# A nanobody against human cyclin-dependent kinase 4 inhibitor D

The starting design is a 123-residue nanobody whose three binding loops (CDRs) rest on helix ends and adjoining loops of human cyclin-dependent kinase 4 inhibitor D. The structures and binding effects described here are plausible, but all are computed rather than measured.

Target sequence: MLLEEVRAGDRLSGAAARGDVQEVRRLLHRELVHPDALNRFGKTALQVMMFGSTAIALELLKQGASPNVQDTSGTSPVHDAARTGFLDTLKVLVEHGADVNVPDGTGALPIHLAVQEGHTAVVSFLAAESDLHRRDARGLTPLELALQRGAQDLVDILQGHMVAPL

Starting nanobody: EVQLVESGGGLVQPGGSLRLSCAASGFTFSSRFAIGWVRRAPGKGEELVAYIRTYVGSTWYADSVKGRFTISADISKNTAYLQMNSLRVEDTAVYYCARGGDYYDSGKAVGYWGQGTLVTVSS

Predicted complex (target, then binder):
Amino acid sequence: MLLEEVRAGDRLSGAAARGDVQEVRRLLHRELVHPDALNRFGKTALQVMMFGSTAIALELLKQGASPNVQDTSGTSPVHDAARTGFLDTLKVLVEHGADVNVPDGTGALPIHLAVQEGHTAVVSFLAAESDLHRRDARGLTPLELALQRGAQDLVDILQGHMVAPL
Amino acid sequence: EVQLVESGGGLVQPGGSLRLSCAASGFTFSSRFAIGWVRRAPGKGEELVAYIRTYVGSTWYADSVKGRFTISADISKNTAYLQMNSLRVEDTAVYYCARGGDYYDSGKAVGYWGQGTLVTVSS
């Protein structure tokens, strides 16, 4: 019985996905695993990590992991952090150069996803960093999406960042 | 392709200093790869001595060399250095420059090694 190979990317991504900070550190520091090492699905650890584990994101980013990688659906780590509502992880990604103004395959910015999922703290954080005039594939801005949801707290946040008319 | 060429080894007395160089080609140090120094002493296994990830400026040292050795890189020359001070007899080894594997390669733990340079510390 032979394992044909155990990719460094499979090991790093597996540790990241299960939230094993100690194994992530060991692979990066002791085995010199590339921080963007691809697993057998062509994904990096930052793409598949347990997004609630901000320590994993920080370890990977400190070693040079690319914050802006996109999968075949156009999803980047900031899209996933925004969709899931993990603000601390989102902040760490942005602090390390993640671009919040890149659309996914549906034309959505991370802030569209945060509005859609009702993550108020994430919307508040992203509103200062995002192109609030960008339309997703439905033709909606973040504000229009918040209005469609009837989410007045999100509407108030977004309008507060759009106070400068022509 | 990827090549790593070490130089700077030699015979030195205990307490002396040497500076090892690793000239790289086939990739740039501005990339996200780790560049490290691994040594093999006679009859012993490999020991990772130090590494640098120049993209983020992080360094690491084995406890056995901490405070005595310094790793650095000159990105413009695509060259890494290991400054070895206060050398001891137990530092005698062949020193290899090594790079971590490619991000898309399957199965590799460490991707590329030089041919090594011998450091002998002897009184």

Numbering runs sequentially along each chain and follows no antibody scheme. The binder's A34, L48 and Y51 gather around target L32, while its R32, F33 and Y103 lie against target H34. Binder R32 also forms a salt bridge with target D36, and binder R53 hydrogen-bonds to the target's Q63 and the backbone of L28 and V33. Each mutant is compared with the baseline, the best design so far.

## The surface around target H34 and Q63

What do Y55W and Y103I do together?

They are predicted to strengthen binding, and both enter the baseline. In CDR2, Y55 only grazes target G64, whereas the larger tryptophan rests on target P35 and G64 and hydrogen-bonds to the G64 backbone. In CDR3, I103 keeps the tyrosine's contacts with target H34, D36 and L38 and adds A37. These gains seem to outweigh packing lost elsewhere on target H34 and Q63, though neither mutation can be credited alone.

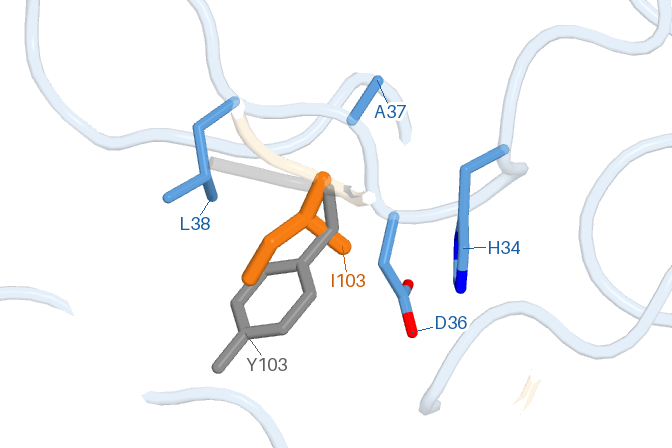
Y103I beside target H34, D36, A37 and L38, with the old side chain gray, the new one orange and target residues blue. Each close-up shows one of several predicted models, with close polar atoms joined by dashes; a bond that most other predictions lack is treated as absent in the text.

How does a mutant with S58A and D102S fare?

Predicted binding is about the same, so the baseline stands. Alanine at CDR2 position 58 gives up a hydrogen bond to target Q63, and CDR3 position 102 only brushes target H34 with either side chain. The lost bond may be worth little, since water can also satisfy such polar groups.

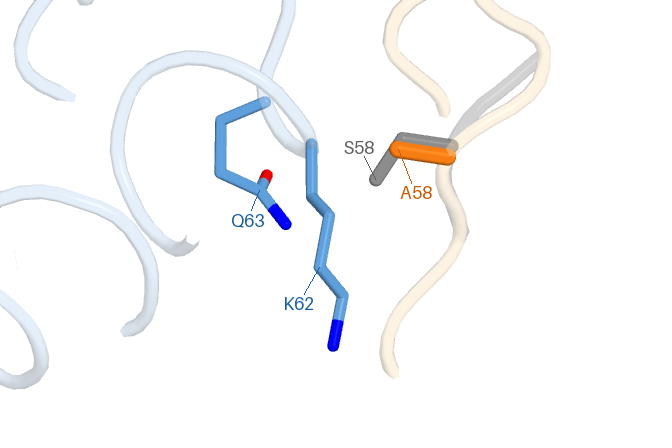
S58A next to target K62 and Q63.

## CDR3 and the CDR2 loop

What follows from I103R with D105V?

The calculation strongly disfavors this mutant, and it is dropped. It has no reliable bound position, so its new contacts are unknown. In the baseline, I103 lies against target H34, D36, A37 and L38, while D105 scarcely reaches target R7 and A8. Putting a long, charged arginine into a packed site is the likelier cause.

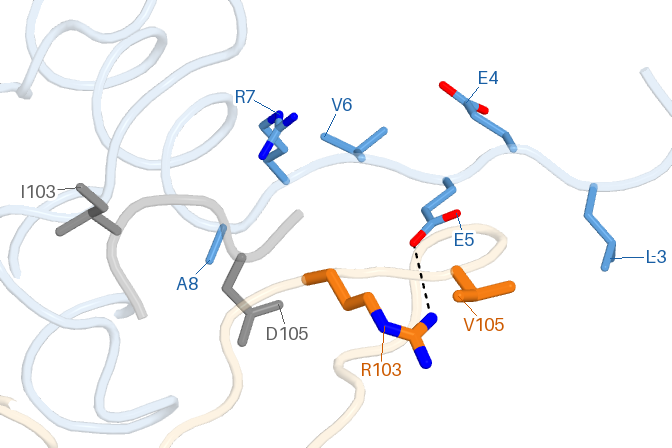
I103R and D105V, with the binders overlaid, near target residues L3 to A8.

How do R53V, W55N and D105V affect the complex?

They are predicted to destabilize it greatly, and none is kept. No trustworthy arrangement emerges. Valine cannot reproduce the side-chain hydrogen bonds of binder R53, and asparagine lacks the broad ring that W55 lays on target P35 and G64. Either loss could matter, as could D105V.

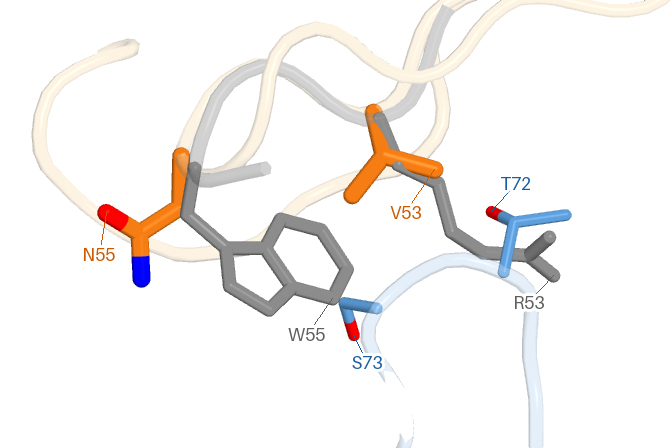
R53V and W55N, with the binders overlaid, near target T72 and S73.

## The surroundings of target H29 and L32

What is the effect of Y51H, D102S and V110I?

The modelled interface improves, and all three are carried forward. Like tyrosine, histidine at CDR2 position 51 contacts target H29 and L32 and hydrogen-bonds to H29, but it trades a bond to target Q63 for one to the H29 backbone. In CDR3, I110 meets target L32 as valine does, with a little more nonpolar bulk, and S102 stays peripheral. A better fit around H29 and L32 is a reasonable inference.

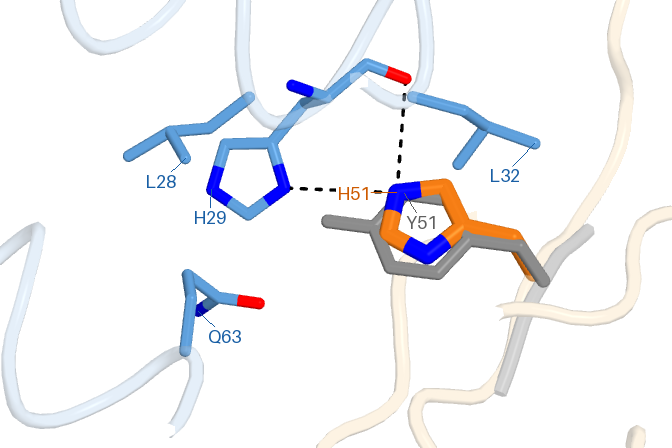
Y51H among target L28, H29, L32 and Q63.

What happens when S58A is paired with A109G?

This mutant is slightly favored by the calculation and becomes the baseline. The binder loses the hydrogen bond from S58 to target Q63, and G109 in CDR3 only skims target E31, where alanine is in firm contact. These losses do not explain the small gain.

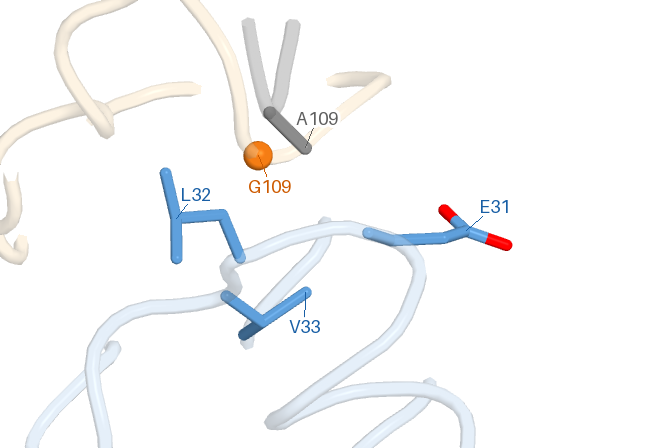
A109G beside target E31, L32 and V33.

How does the binder respond to A34Y and W55M?

It is predicted to bind far more weakly, so both are discarded. The mutant cannot be placed with confidence. In the baseline, the small A34 of CDR1 sits against target L32, where a tyrosine may not fit. Methionine also lacks the ring and hydrogen-bond donor that W55 offers target H34, P35 and G64.

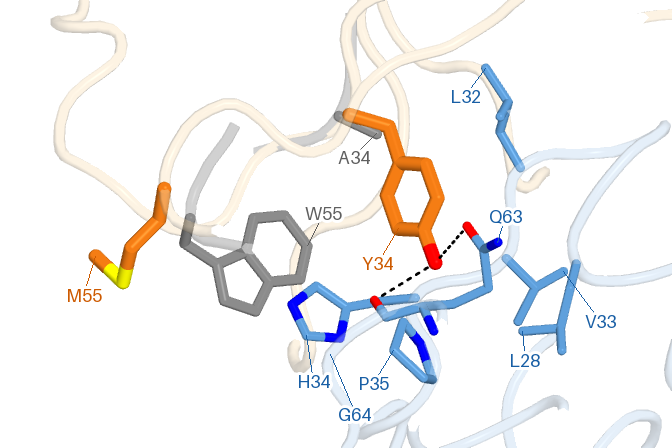
A34Y and W55M with target L32, H34, P35 and G64.

What do T54V and K108S change?

The calculation has no clear preference, and the baseline is retained. Neither side chain at CDR2 position 54 holds a lasting target contact, and CDR3 position 108 stays at the fringe near target R11. Elsewhere, new hydrogen bonds from binder G107 to target E5 and V6 may offset packing lost on target R30, L32 and H34.

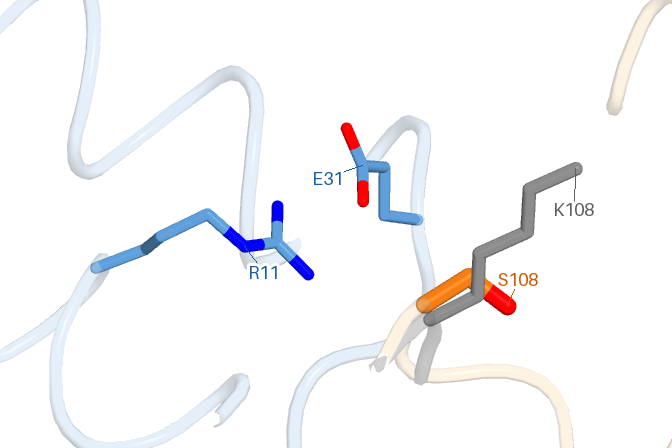
K108S near target R11 and E31.

## The binder's aromatic side chains

What comes of H51Y together with W55Y?

The modelled interface deteriorates, and the pair is set aside. Y51 regains its hydrogen bond to target Q63, but Y55 loses the tryptophan's packing on target H34, P35 and G64, along with the bond to the G64 backbone. Renewed packing by binder R32, F33 and V56 apparently does not compensate.

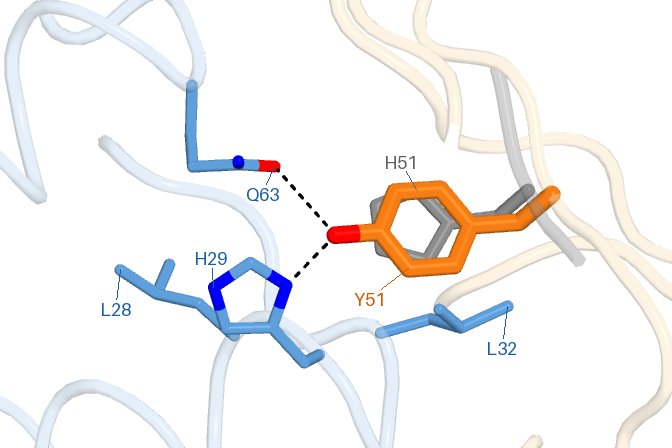
H51Y among target L28, H29, L32 and Q63.

And if H51Y is combined with W55D?

The pair is predicted to weaken binding severely, leaving the baseline unchanged. No dependable binding mode is found. Aspartate is short and charged, probably a poor match for the proline and glycine surface that W55 covers. Since this mutant differs from the preceding one only at position 55, aspartate fares worse there than tyrosine.

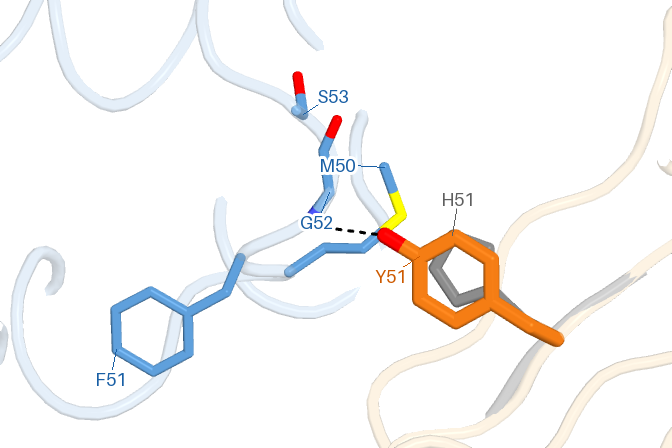
H51Y, with the binders overlaid, near target M50, F51, G52 and S53.

How does the combination of F33Y, H51Y and K108S compare?

It is disfavored by the calculation and is not adopted. CDR1 position 33 has no persistent target contact before or after, and position 108 remains marginal. Y51 again reaches target Q63, while binder A34, R53 and W60 lose packing on target L32, P35 and H29, respectively. The larger ring at 51 may disturb its neighbors, though this mutant does not isolate it.

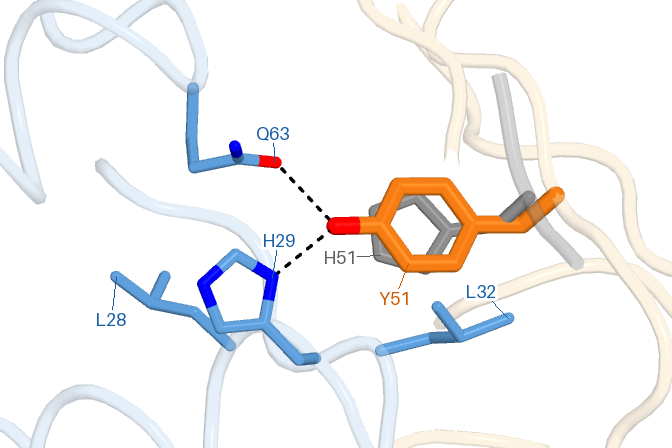
H51Y with target L28, H29, L32 and Q63.

## The base of CDR3 and the rim of the interface

What does G111D do on its own?

It is predicted to stabilize the complex and joins the baseline. Neither glycine nor aspartate at this CDR3 position touches the target consistently, so contacts do not explain the result. Aspartate might restrict the loop's flexibility or alter longer-range electrostatics, but both ideas are conjecture.

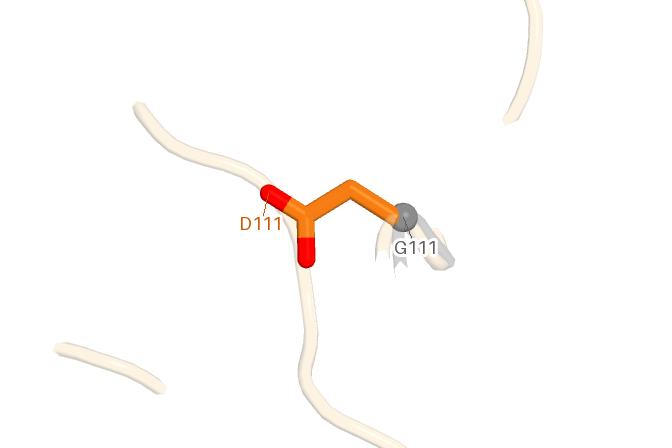
G111D, with no target residue close enough to be drawn.

What results from W55Y plus A58S?

This mutant is predicted to bind more weakly and is passed over. S58 restores the hydrogen bond to target Q63, but Y55 keeps none of the tryptophan's hold on target H34, P35 and G64. Binder R32 also loses hydrogen bonds to target H34 and S66. Because earlier mutants involving position 58 change little, the missing tryptophan is the more probable cause.

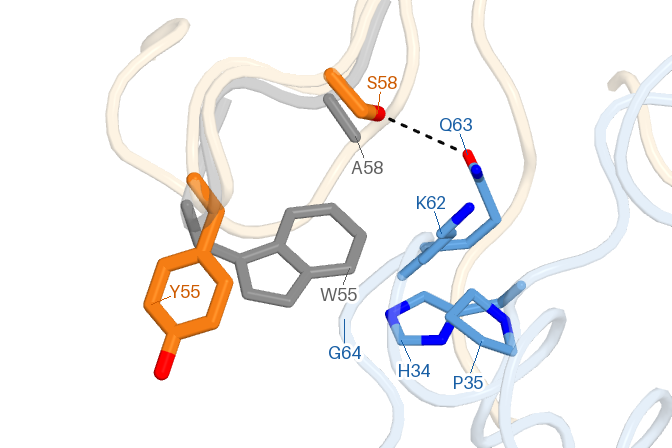
W55Y and A58S beside target H34, P35, K62, Q63 and G64.

How do R32K and I110V affect predicted binding?

It stays roughly level, and neither mutation is taken up. Lysine in CDR1 keeps the hydrogen bonds to target H34 and S66, but loses the salt bridge to D36 and the bond to G64. V110 hardly reaches target L32. New backbone hydrogen bonds from binder D105 and G109 to target A8 and E31 may make up the difference.

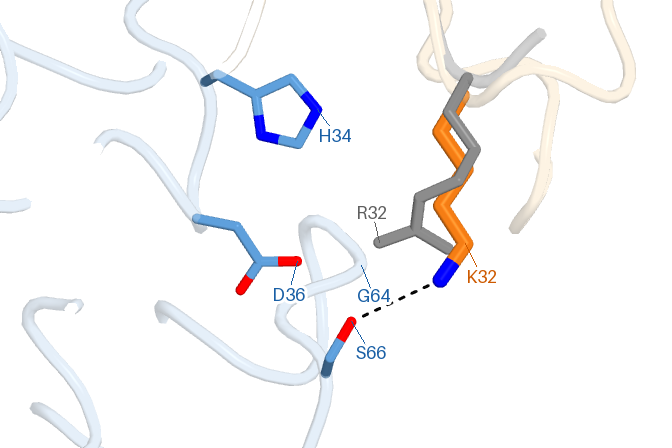
R32K with target H34, D36, G64 and S66.

What is the outcome of S106R alone?

The modelled interface is neither clearly better nor worse, so S106 stays. This CDR3 serine lightly touches target E5, R7 and A8, whereas arginine brings a positive charge close to that of R7. Binder R32 also loses its salt bridge, while binder D105 gains contact with target A8. Those gains may balance the expected repulsion.

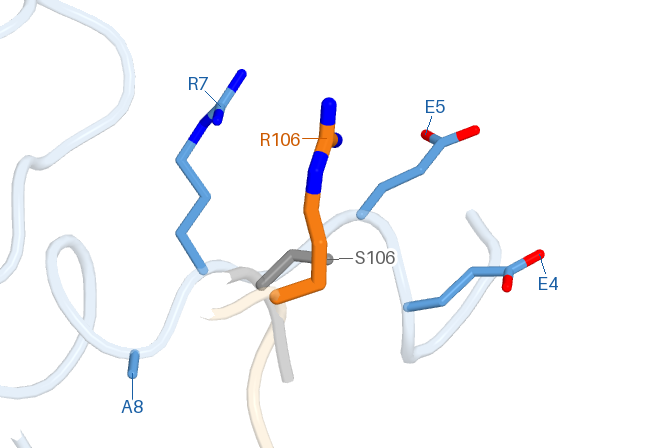
S106R near target E4, E5, R7 and A8.

## CDR2 between target H29 and Q63

What happens with H51N and R53F?

The modelled interface deteriorates sharply, and the baseline holds. The mutant finds no convincing position on the target. Phenylalanine cannot donate the hydrogen bonds that R53 makes to target L28, V33 and Q63, and asparagine offers less surface than H51 to target H29 and L32. Their separate costs are unknown.

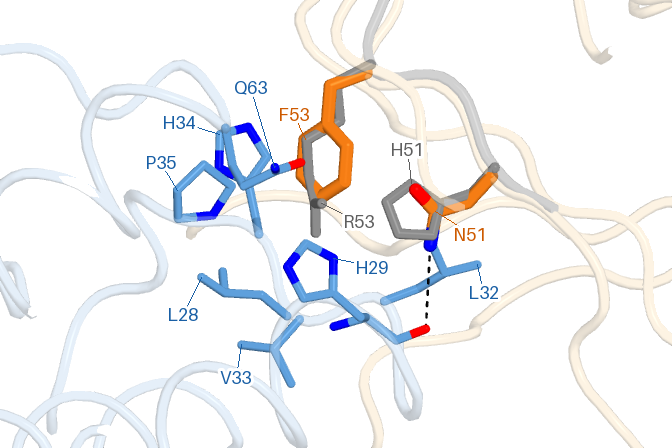
R53F and H51N among target L28, H29, L32, V33, P35 and Q63.

What does H51Y do by itself?

It is predicted to weaken binding, so histidine remains. Tyrosine keeps the contacts with target H29 and L32 and adds a hydrogen bond to Q63, yet binder W60 and I110 lose their packing on target R30 and L32. This isolates a preference for histidine and suggests that an extra hydrogen bond need not repay disturbed packing nearby.

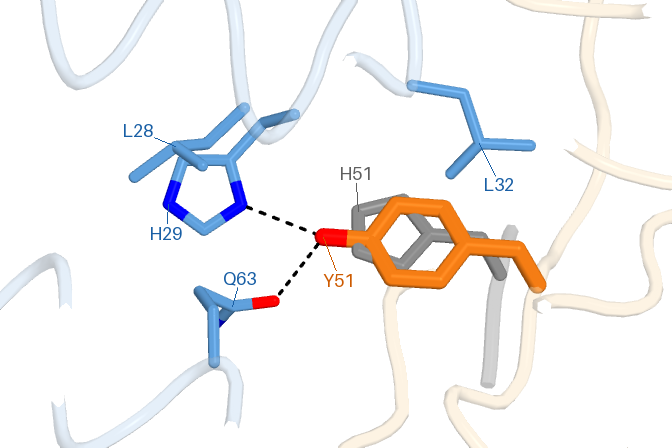
H51Y beside target L28, H29, L32 and Q63.

## The whole interface

The best design carries Y51H, Y55W, S58A, D102S, Y103I, A109G, V110I and G111D. It is predicted to bind far more tightly than the starting nanobody, with a confidently modelled interface.

Its sequence: EVQLVESGGGLVQPGGSLRLSCAASGFTFSSRFAIGWVRRAPGKGEELVAHIRTWVGATWYADSVKGRFTISADISKNTAYLQMNSLRVEDTAVYYCARGGSIYDSGKGIDYWGQGTLVTVSS

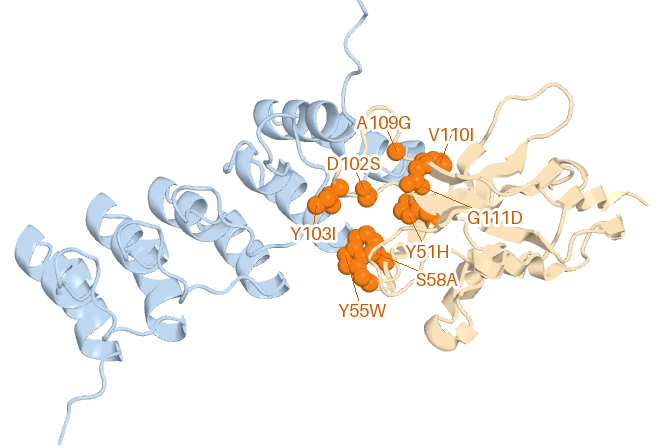
The whole final complex, with the target pale blue, the binder pale orange and side chains that differ from the start as orange spheres.

The predictions favor a binder that fits closely along the target's H29 to L38 stretch and reaches across to Q63 and G64. Around target L32, they prefer histidine to tyrosine at binder position 51, alongside the nonpolar A34, L48 and I110. They also point to tryptophan at 55 to cover target P35 and G64, arginine at 53 to bond with the target backbone, and a hydrophobic residue such as isoleucine at 103, although these inferences rest on combined mutations. Aspartate is favored over glycine at 111 without any steady target contact.

Binder positions 54, 58, 102, 106 and 108 appear tolerant of the substitutions tried. The calculation disfavors mutants that put bulk at 34, place a charge at 103, or replace R53 or W55, and D105V appears only in strongly disfavored combinations. Overall, the predictions reward preserving the packed center more than adding hydrogen bonds to target Q63.